# Editing a nanobody against a Bacteroidales acylphosphatase

The target is an acylphosphatase from unclassified Bacteroidales, or possibly one domain of it: MKENLEIIVSGRVQGVGYRYFAQLKASDHQISGFVRNLPSGEVMVVAEGEQPDLETFLDHLKNGPTRAVVSKVTVSRSPFTGNWTGFSVKY

The starting nanobody, numbered sequentially like the target rather than by an antibody scheme: EVQLVESGGGTVQPGGSLRLSCEVSGTIFKIYFAGWDRQAPGKQRELVATIIRRGSPRYADSVKGRFAISRDKDKNTVYLEMNNLKPEDTAVYYCDVILAPANKKRAPESWGQGTQVTVSS

Modelled complex:
Amino acid sequence: MKENLEIIVSGRVQGVGYRYFAQLKASDHQISGFVRNLPSGEVMVVAEGEQPDLETFLDHLKNGPTRAVVSKVTVSRSPFTGNWTGFSVKY
Amino acid sequence: EVQLVESGGGTVQPGGSLRLSCEVSGTIFKIYFAGWDRQAPGKQRELVATIIRRGSPRYADSVKGRFAISRDKDKNTVYLEMNNLKPEDTAVYYCDVILAPANKKRAPESWGQGTQVTVSS
């Protein structure tokens, strides 16, 4: 079963390679969607894929790249949309 | 072709208020992500406000408490209420949207021309 996740990542997560880390992990786990910085210093991720793959991807986001310090991850779940092909970094 | 048109800028005194609008036309697809960028002369463009689908809007520290972003779901329109304006808010303001399901590789072909906000005594 496929699902849509809207994910907000808080902490020291901008300027540490987080968006490219997210893109790499999305590719590894067949996740479509996008990632972008928020003006608050948070990172937003929209992710779609199979539920097991999404859970693995989410675990990676909770860890982040070496230079990141992830303090909070908020997840909102909704039905799969099919809107995105691939996983892009938005600037 | 999707078009973004910003309006509502102008010249105001410090402490004044303005309401910016961004109309997204040329499509029936919903706005998925909405925000406002600004660029002052000689400065980098910065995202100052954004709406999240589930959760409260997010703001840059420099505008928090003074700016309020909103949208009209029925009209594909994004607003920025700007209060207690300061000289450092002087910039060209641009709307920043991601549309769904208009999930083309390319975002709207161009940014709008923006709307000038000038805060001076």
């Amino acid at each position: 079963m496929k699902e849509n996740l809207e994910i907000i990542v808080s902490g020291r997560v901008q300027g540490v390679g987080y968006r490219y880390f997210a893109q790499l992990k999305a590719s590894d786990h067949q996740i479509s969607g996008f990632v972008r910085n928020l003006p608050s210093g948070e990172v937003m991720v929209v992710a779609e894929g199979e539920q097991p793959d999404l859970e693995t991807f989410l675990d990676h986001l909770k860890n982040g790249p070496t230079r990141a310090v992830v303090s909070k991850v908020t997840v909102s779940r909704s039905p799969f949309t099919g809107n995105w092909t691939g996983f892009s970094v938005k600037y | 072709e999707v078009q973004l048109v910003e309006s509502g800028g102008g010249t105001v005194q410090p402490g004044g208020s303005l309401r910016l609008s961004c109309e997204v036309s040329g499509t029936i697809f919903k706005i998925y992500f909405a925000g406002w960028d600004r660029q002052a002369p000689g400065k980098q463009r910065e995202l100052v406000a954004t709406i999240i689908r589930r959760g409260s809007p997010r703001y840059a520290d420099s505008v928090k408490g003074r700016f309020a972003i909103s949208r009209d779901k029925d009209k594909n329109t994004v607003y920025l209420e700007m209060n207690n304006l300061k000289p450092e808010d002087t910039a060209v303001y641009y709307c920043d949207v991601i549309l769904a399901p208009a999930n083309k590789k390319r975002a709207p072909e161009s940014w709008g021309q923006g709307t000038q906000v000038t805060v001076s005594s």

All structures and outcomes here are computed predictions, not measurements.

## Step 1: G55F

The binder's G55, in CDR2, has no side chain and no lasting hold on the target. What happens when it becomes phenylalanine?

Computed binding goes up, and this design becomes the current lead. The ring lies against the target's E6, I8, T74 and S76, probably covering strand surface that glycine left bare. Nearby, the binder's I52 gains contact with target L38 and M44.

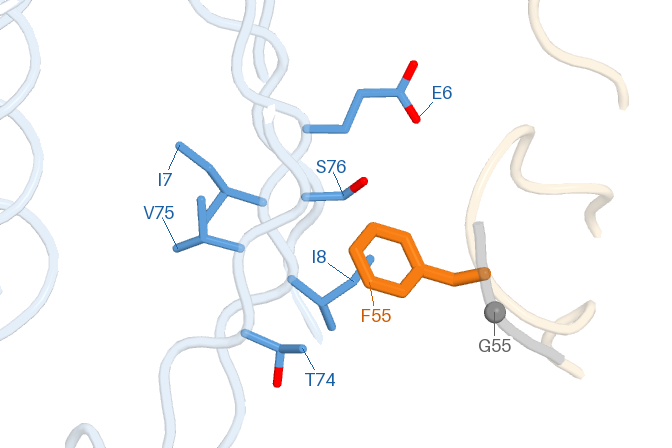
G55F beside target E6, I8, T74 and S76, with the old side chain gray, the new one orange and the target's residues blue. Throughout, dashed lines are the polar contacts of just the one model drawn; a bond that most other predictions lack is treated as absent in the text.

## Step 2: R58I and R106Y

The binder's R58, in CDR2, rests on the target's P39 and S40 and forms a salt bridge with its E42. R106, in CDR3, makes no regular contact. How do isoleucine and tyrosine fare in their places?

Computed binding goes down sharply, so neither edit is kept. I58 still meets P39 and S40 but cannot pair with E42, while Y106 stays off the target. The lost salt bridge is the likelier cause, though the edits came together.

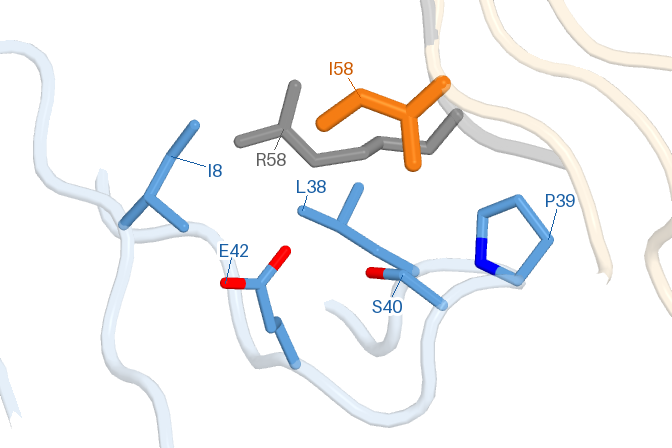
R58I with target L38, P39, S40 and E42.

## Step 3: I52V and N103R

In CDR2, the binder's I52 sits against the target's hydrophobic I8, L38 and M44. In CDR3, N103 only grazes target N83 and T85. What comes of shortening the first and giving the second a charge?

Computed binding holds about level, and the current lead stands. Valine reaches the same patch, which suggests a smaller hydrophobic residue suffices. R103 hydrogen-bonds to the backbone of target G82, with no net benefit for the pair.

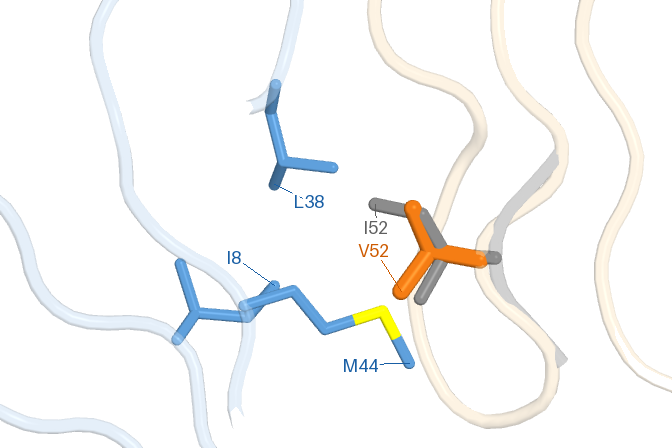
I52V with target I8, L38 and M44.

## Step 4: D96T

The binder's D96, in CDR3, forms a salt bridge with the target's R36. Can a neutral threonine stand in?

Computed binding goes down, and D96 stays. Threonine has no dependable target contact, and the backbone hydrogen bond between binder A102 and target N83 also disappears. The charge pair probably helps seat CDR3.

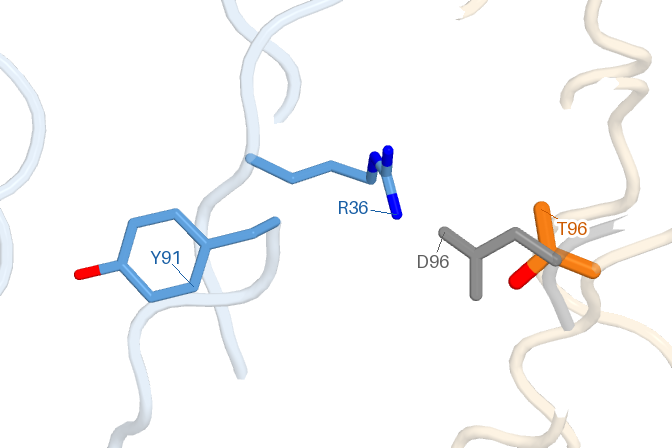
D96T with target R36 and Y91.

## Step 5: I52L and N103Q

The binder's I52 touches target I8, L38 and M44, while N103 skims N83 and T85. Does it matter if each becomes a close chemical relative?

Computed binding goes up, and both edits join G55F in the current lead. L52 keeps L38 and M44, and Q103 makes no consistent contact. The binder's L47 and T50 now reach target N37 and L38 respectively, and its R54 hydrogen-bonds to target S76. Leucine may let CDR2 settle better, but neither edit can be credited alone.

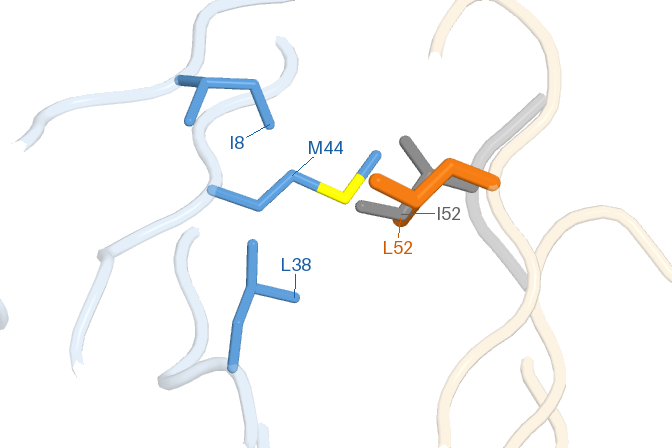
I52L with target I8, L38 and M44.

## Step 6: A100M and A102I

Both binder alanines lie in CDR3. A100 touches the target's N83, while A102 shares a backbone hydrogen bond with N83 and leans on W84. What do larger hydrophobic side chains do here?

Computed binding is essentially unchanged, and the alanines remain. M100 only brushes N83 and I102 loses its hold, while binder P101 picks up target W84. The loop seems to rearrange without profiting from the bulk.

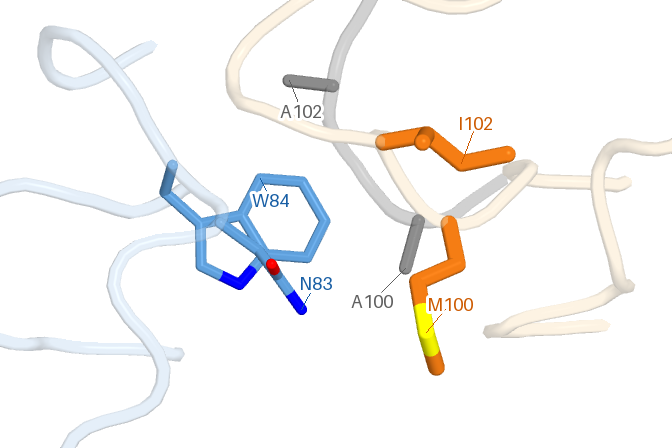
A100M and A102I with target N83 and W84.

## Step 7: Y32H and F33R

In CDR1, the binder's Y32 lies against target F34, V46 and W84, and F33 against M44. How does this surface receive histidine and arginine?

Computed binding goes down steeply, and the pair is dropped. The model cannot place this variant reliably, so no new contacts can be read. More polar side chains may suit this hydrophobic surface poorly, though either edit could be responsible.

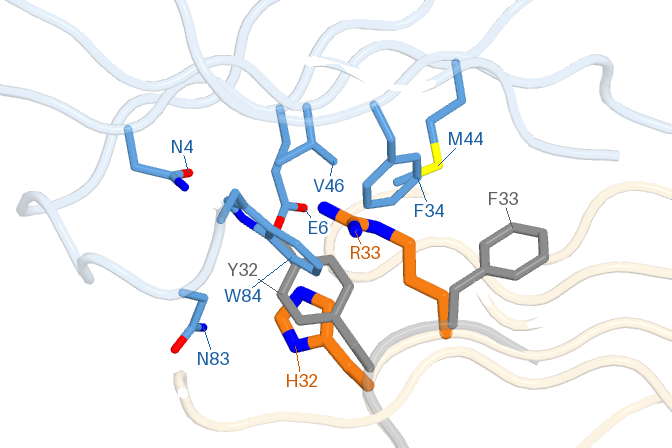
Y32H and F33R, laid onto the earlier design's pose, with target F34, M44, V46 and W84.

## Step 8: F55G

The binder's F55 covers target E6, I8, T74 and S76. With L52 and Q103 now in place, what does a return to glycine do?

Computed binding goes down, so F55 is retained. Glycine leaves the patch bare, and binder R54 loses its hydrogen bond to target S76. This mirrors the first step and suggests the ring also steadies its neighbours.

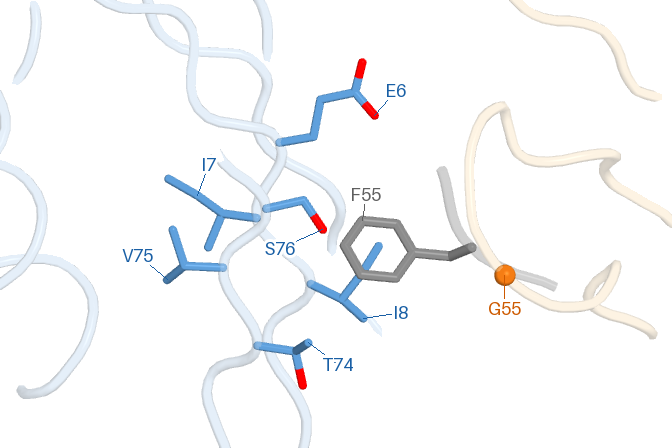
F55G with target E6, I8, T74 and S76.

## Step 9: R58N

The binder's R58 touches target P39 and S40 and pairs with E42. What about asparagine, which is polar but uncharged?

There is a large drop in computed binding, and the edit is discarded. N58 looks well connected, touching L38, P39 and S40 and hydrogen-bonding to S40 and E42. Those neutral bonds apparently cannot replace arginine's charge and reach.

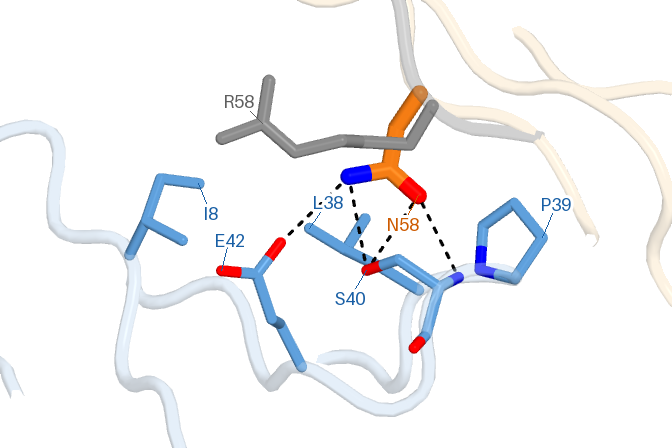
R58N with target L38, P39, S40 and E42.

## Step 10: F55G and R58Y

The binder's F55 lies over target E6, I8, T74 and S76, and R58 bridges to E42. What if CDR2 carries glycine at 55 and an aromatic ring at 58?

Computed binding goes down a long way, leaving the current lead as it is. G55 holds nothing, and Y58 meets target L38 and P39 but not E42. Since F55G alone cost less, replacing the arginine probably adds to the loss.

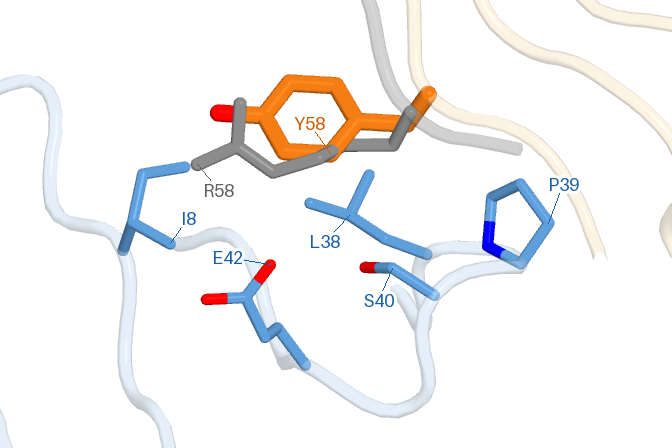
R58Y with target L38, P39, S40 and E42.

## Step 11: Y59T

The binder's Y59, in CDR2, has only glancing contact with target P39 and S40. What does a smaller threonine change?

Computed binding goes down, and tyrosine stays. T59 grazes the same residues, so its own contacts do not explain the result. Binder L47 loses target N37 and binder R54 loses its hydrogen bond to S76, hinting that Y59 supports the nanobody's local shape.

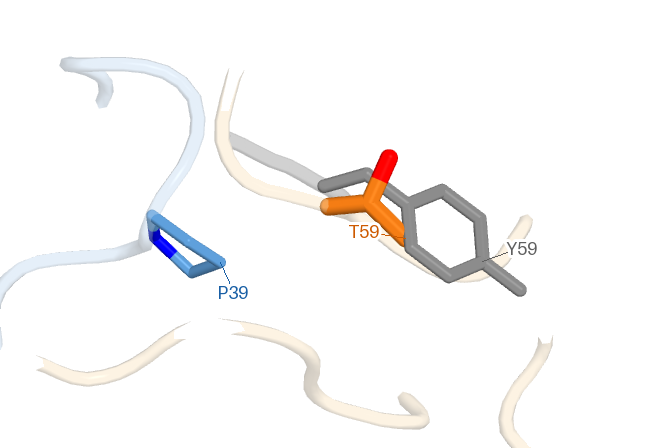
Y59T with target P39.

## Step 12: F55Q and P101Y

The binder's F55 spans target E6, I8, T74 and S76, while P101, in CDR3, touches N83. How do glutamine and tyrosine compare with them?

Computed binding goes down heavily, and neither is adopted. Q55 keeps only I8, Y101 still touches N83, and binder I98 loses target W84. Reduced coverage at 55 and the loss of proline's stiffness could both contribute.

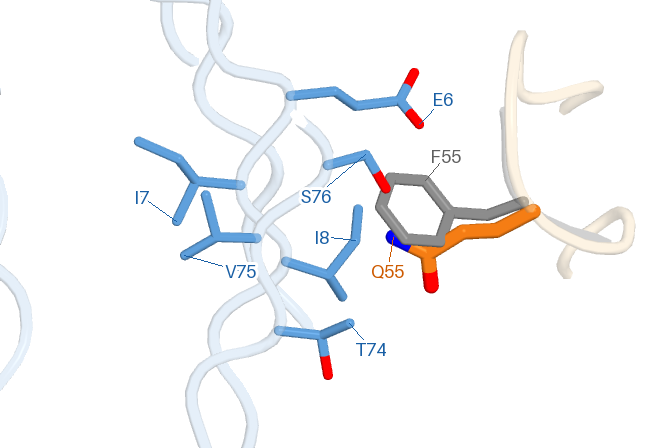
F55Q with target E6, I8, T74 and S76.

## Step 13: Y32L

The binder's Y32 rests against target F34, V46 and W84. Does this CDR1 position need an aromatic ring?

Computed binding stays much the same, and the current lead keeps Y32. Leucine holds on to W84 alone, so a smaller hydrophobic side chain appears adequate. That casts some suspicion on F33R in step 7, although histidine was not tried by itself.

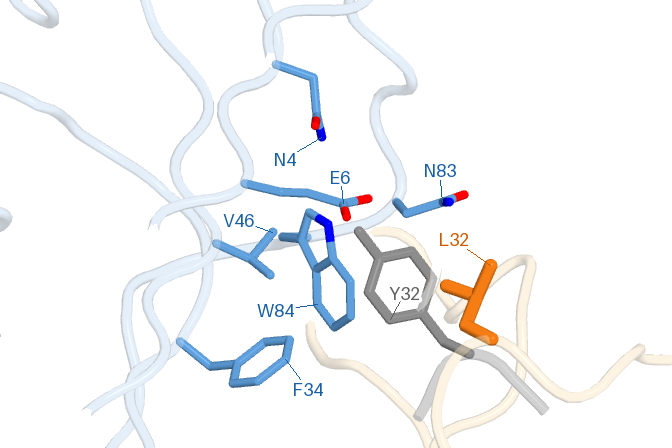
Y32L with target F34, V46 and W84.

## Step 14: F33E and L52N

The binder's F33 touches target M44, and L52 touches both L38 and M44. What follows when they become glutamate and asparagine?

Computed binding goes down drastically, with no trustworthy placement on the target, and both edits are set aside. Polar groups probably pay to shed water against this hydrophobic patch and gain little back, but each edit's share is unknown.

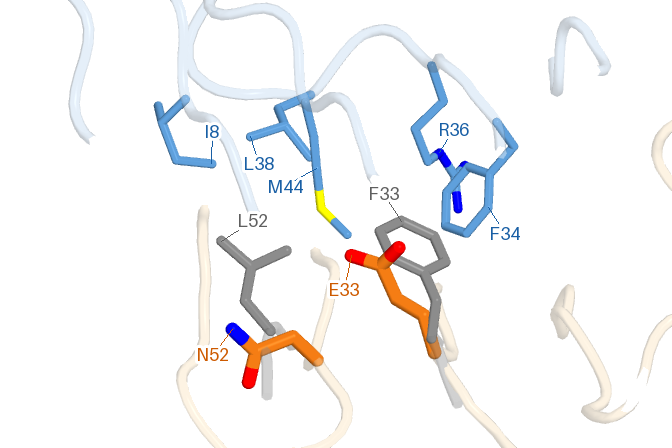
F33E and L52N with target I8, F34, R36, L38 and M44.

## Step 15: R58Y

The binder's R58 lies along target P39 and S40 and reaches E42. How does tyrosine do there when F55 is present?

Computed binding goes down sharply, and R58 remains. The prediction settles on no clear arrangement of the complex. Like isoleucine and asparagine, tyrosine lacks a positive charge for E42, which is the likely common problem.

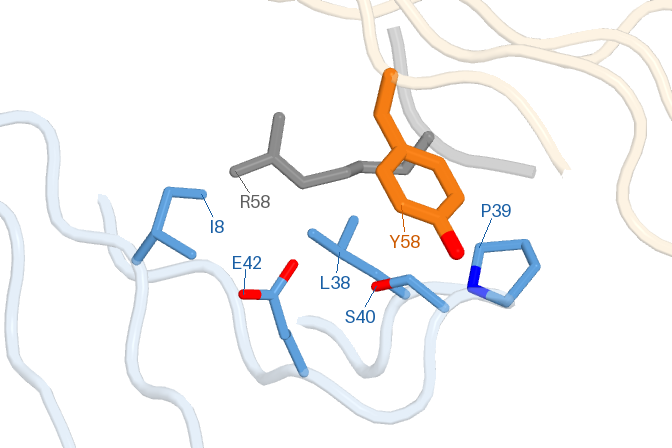
R58Y with target L38, P39, S40 and E42.

## Step 16: F55Q

The binder's F55 sits on target E6, I8, T74 and S76. What does glutamine do as the only edit?

Computed binding goes down, and the ring is kept. Q55 merely skims I8, T74 and S76, suggesting that a flexible polar chain covers this surface less well. The drop is smaller than in step 12, so P101Y probably added to that one.

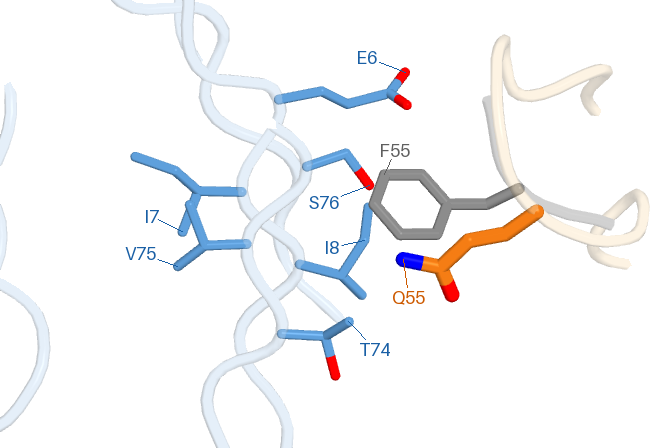
F55Q with target E6, I8, T74 and S76.

## Step 17: R58G and P101V

The binder's R58 pairs with target E42 and touches P39 and S40, while P101 meets N83. Where do glycine and valine take the design?

Computed binding goes down by a wide margin, and the current lead is unchanged. The complex is too uncertain to give contacts. Losing R58 would be enough to explain this, judging by its other replacements, though P101V may contribute.

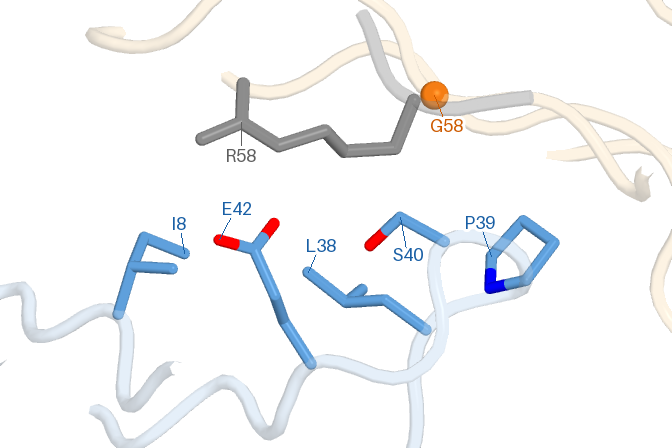
R58G with target L38, P39, S40 and E42.

## Step 18: I98K and P101V

In CDR3, the binder's I98 nestles against target F34, W84 and K90, and P101 touches N83. What is the effect of lysine and valine here?

Computed binding goes down, so neither is carried forward. K98 keeps F34 and K90 but loses W84, and it brings a positive charge near that of K90. V101 only brushes target G82, N83 and W84. Repulsion is plausible, but so is a looser loop.

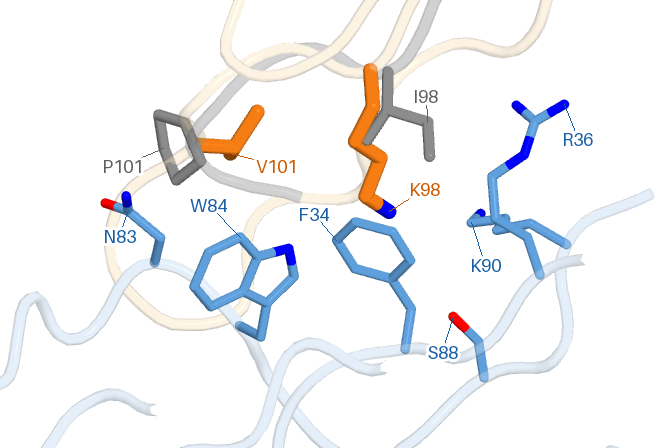
I98K and P101V with target F34, N83, W84 and K90.

## Step 19: F33L and R53Q

The binder's F33 contacts target M44, and R53, in CDR2, forms a salt bridge with target E6. How do leucine and a neutral glutamine fare?

Computed binding goes up, and both edits enter the current lead. L33 reaches target F34 and R36 as well as M44, while Q53 hardly meets E6. Binder R54 gains a hydrogen bond to the backbone of target S76 and forms a salt bridge with E6 in this design. Leucine may fit better, and R54 may make R53's charge dispensable, but the edits were not separated.

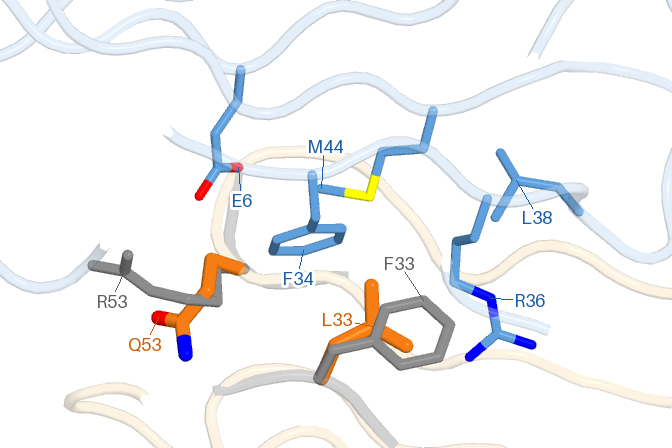
F33L and R53Q with target E6, F34, R36, L38 and M44.

## The final design

The best design overall carries F33L, I52L, R53Q, G55F and N103Q. Its computed binding is far above that of the start, and its interface is predicted with confidence.

Its sequence: EVQLVESGGGTVQPGGSLRLSCEVSGTIFKIYLAGWDRQAPGKQRELVATILQRFSPRYADSVKGRFAISRDKDKNTVYLEMNNLKPEDTAVYYCDVILAPAQKKRAPESWGQGTQVTVSS

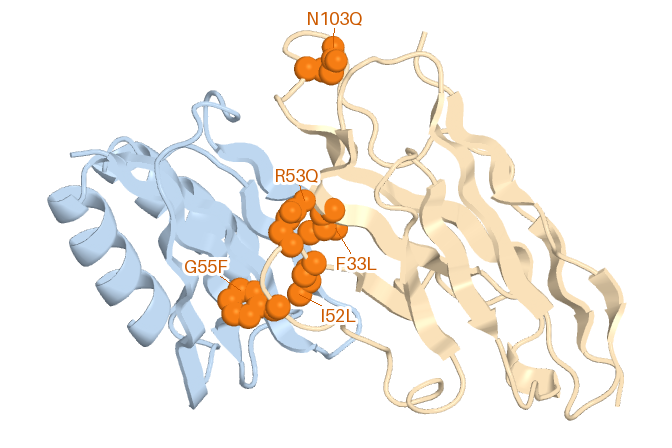
The final complex, with the target pale blue, the binder pale orange and side chains that differ from the start as orange spheres.

## What this target wants from a binder

The predictions favor arginine at binder position 58, facing target E42, and aspartate at 96, facing target R36. Every design lacking R58 fell sharply, even one with new hydrogen bonds there. The binder's R54 also engages target N4, E6, S76 and S78, though it was never edited.

They favor a broad hydrophobic side chain at 55, where phenylalanine beats glycine and glutamine over target E6, I8, T74 and S76. Around target F34, L38, M44 and W84, they favor nonpolar residues at binder 32, 33, 52 and 98: tyrosine or leucine at 32, and leucine, leucine and isoleucine at the others in the best design. Preferences at 33, 52 and 98 rest on paired edits and are less certain.

The predictions argue against polar or charged replacements on that hydrophobic surface, a positive charge beside target K90, and trimming binder Y59 to threonine, despite its light contact. Extra bulk at binder 100 and 102 brings no computed gain.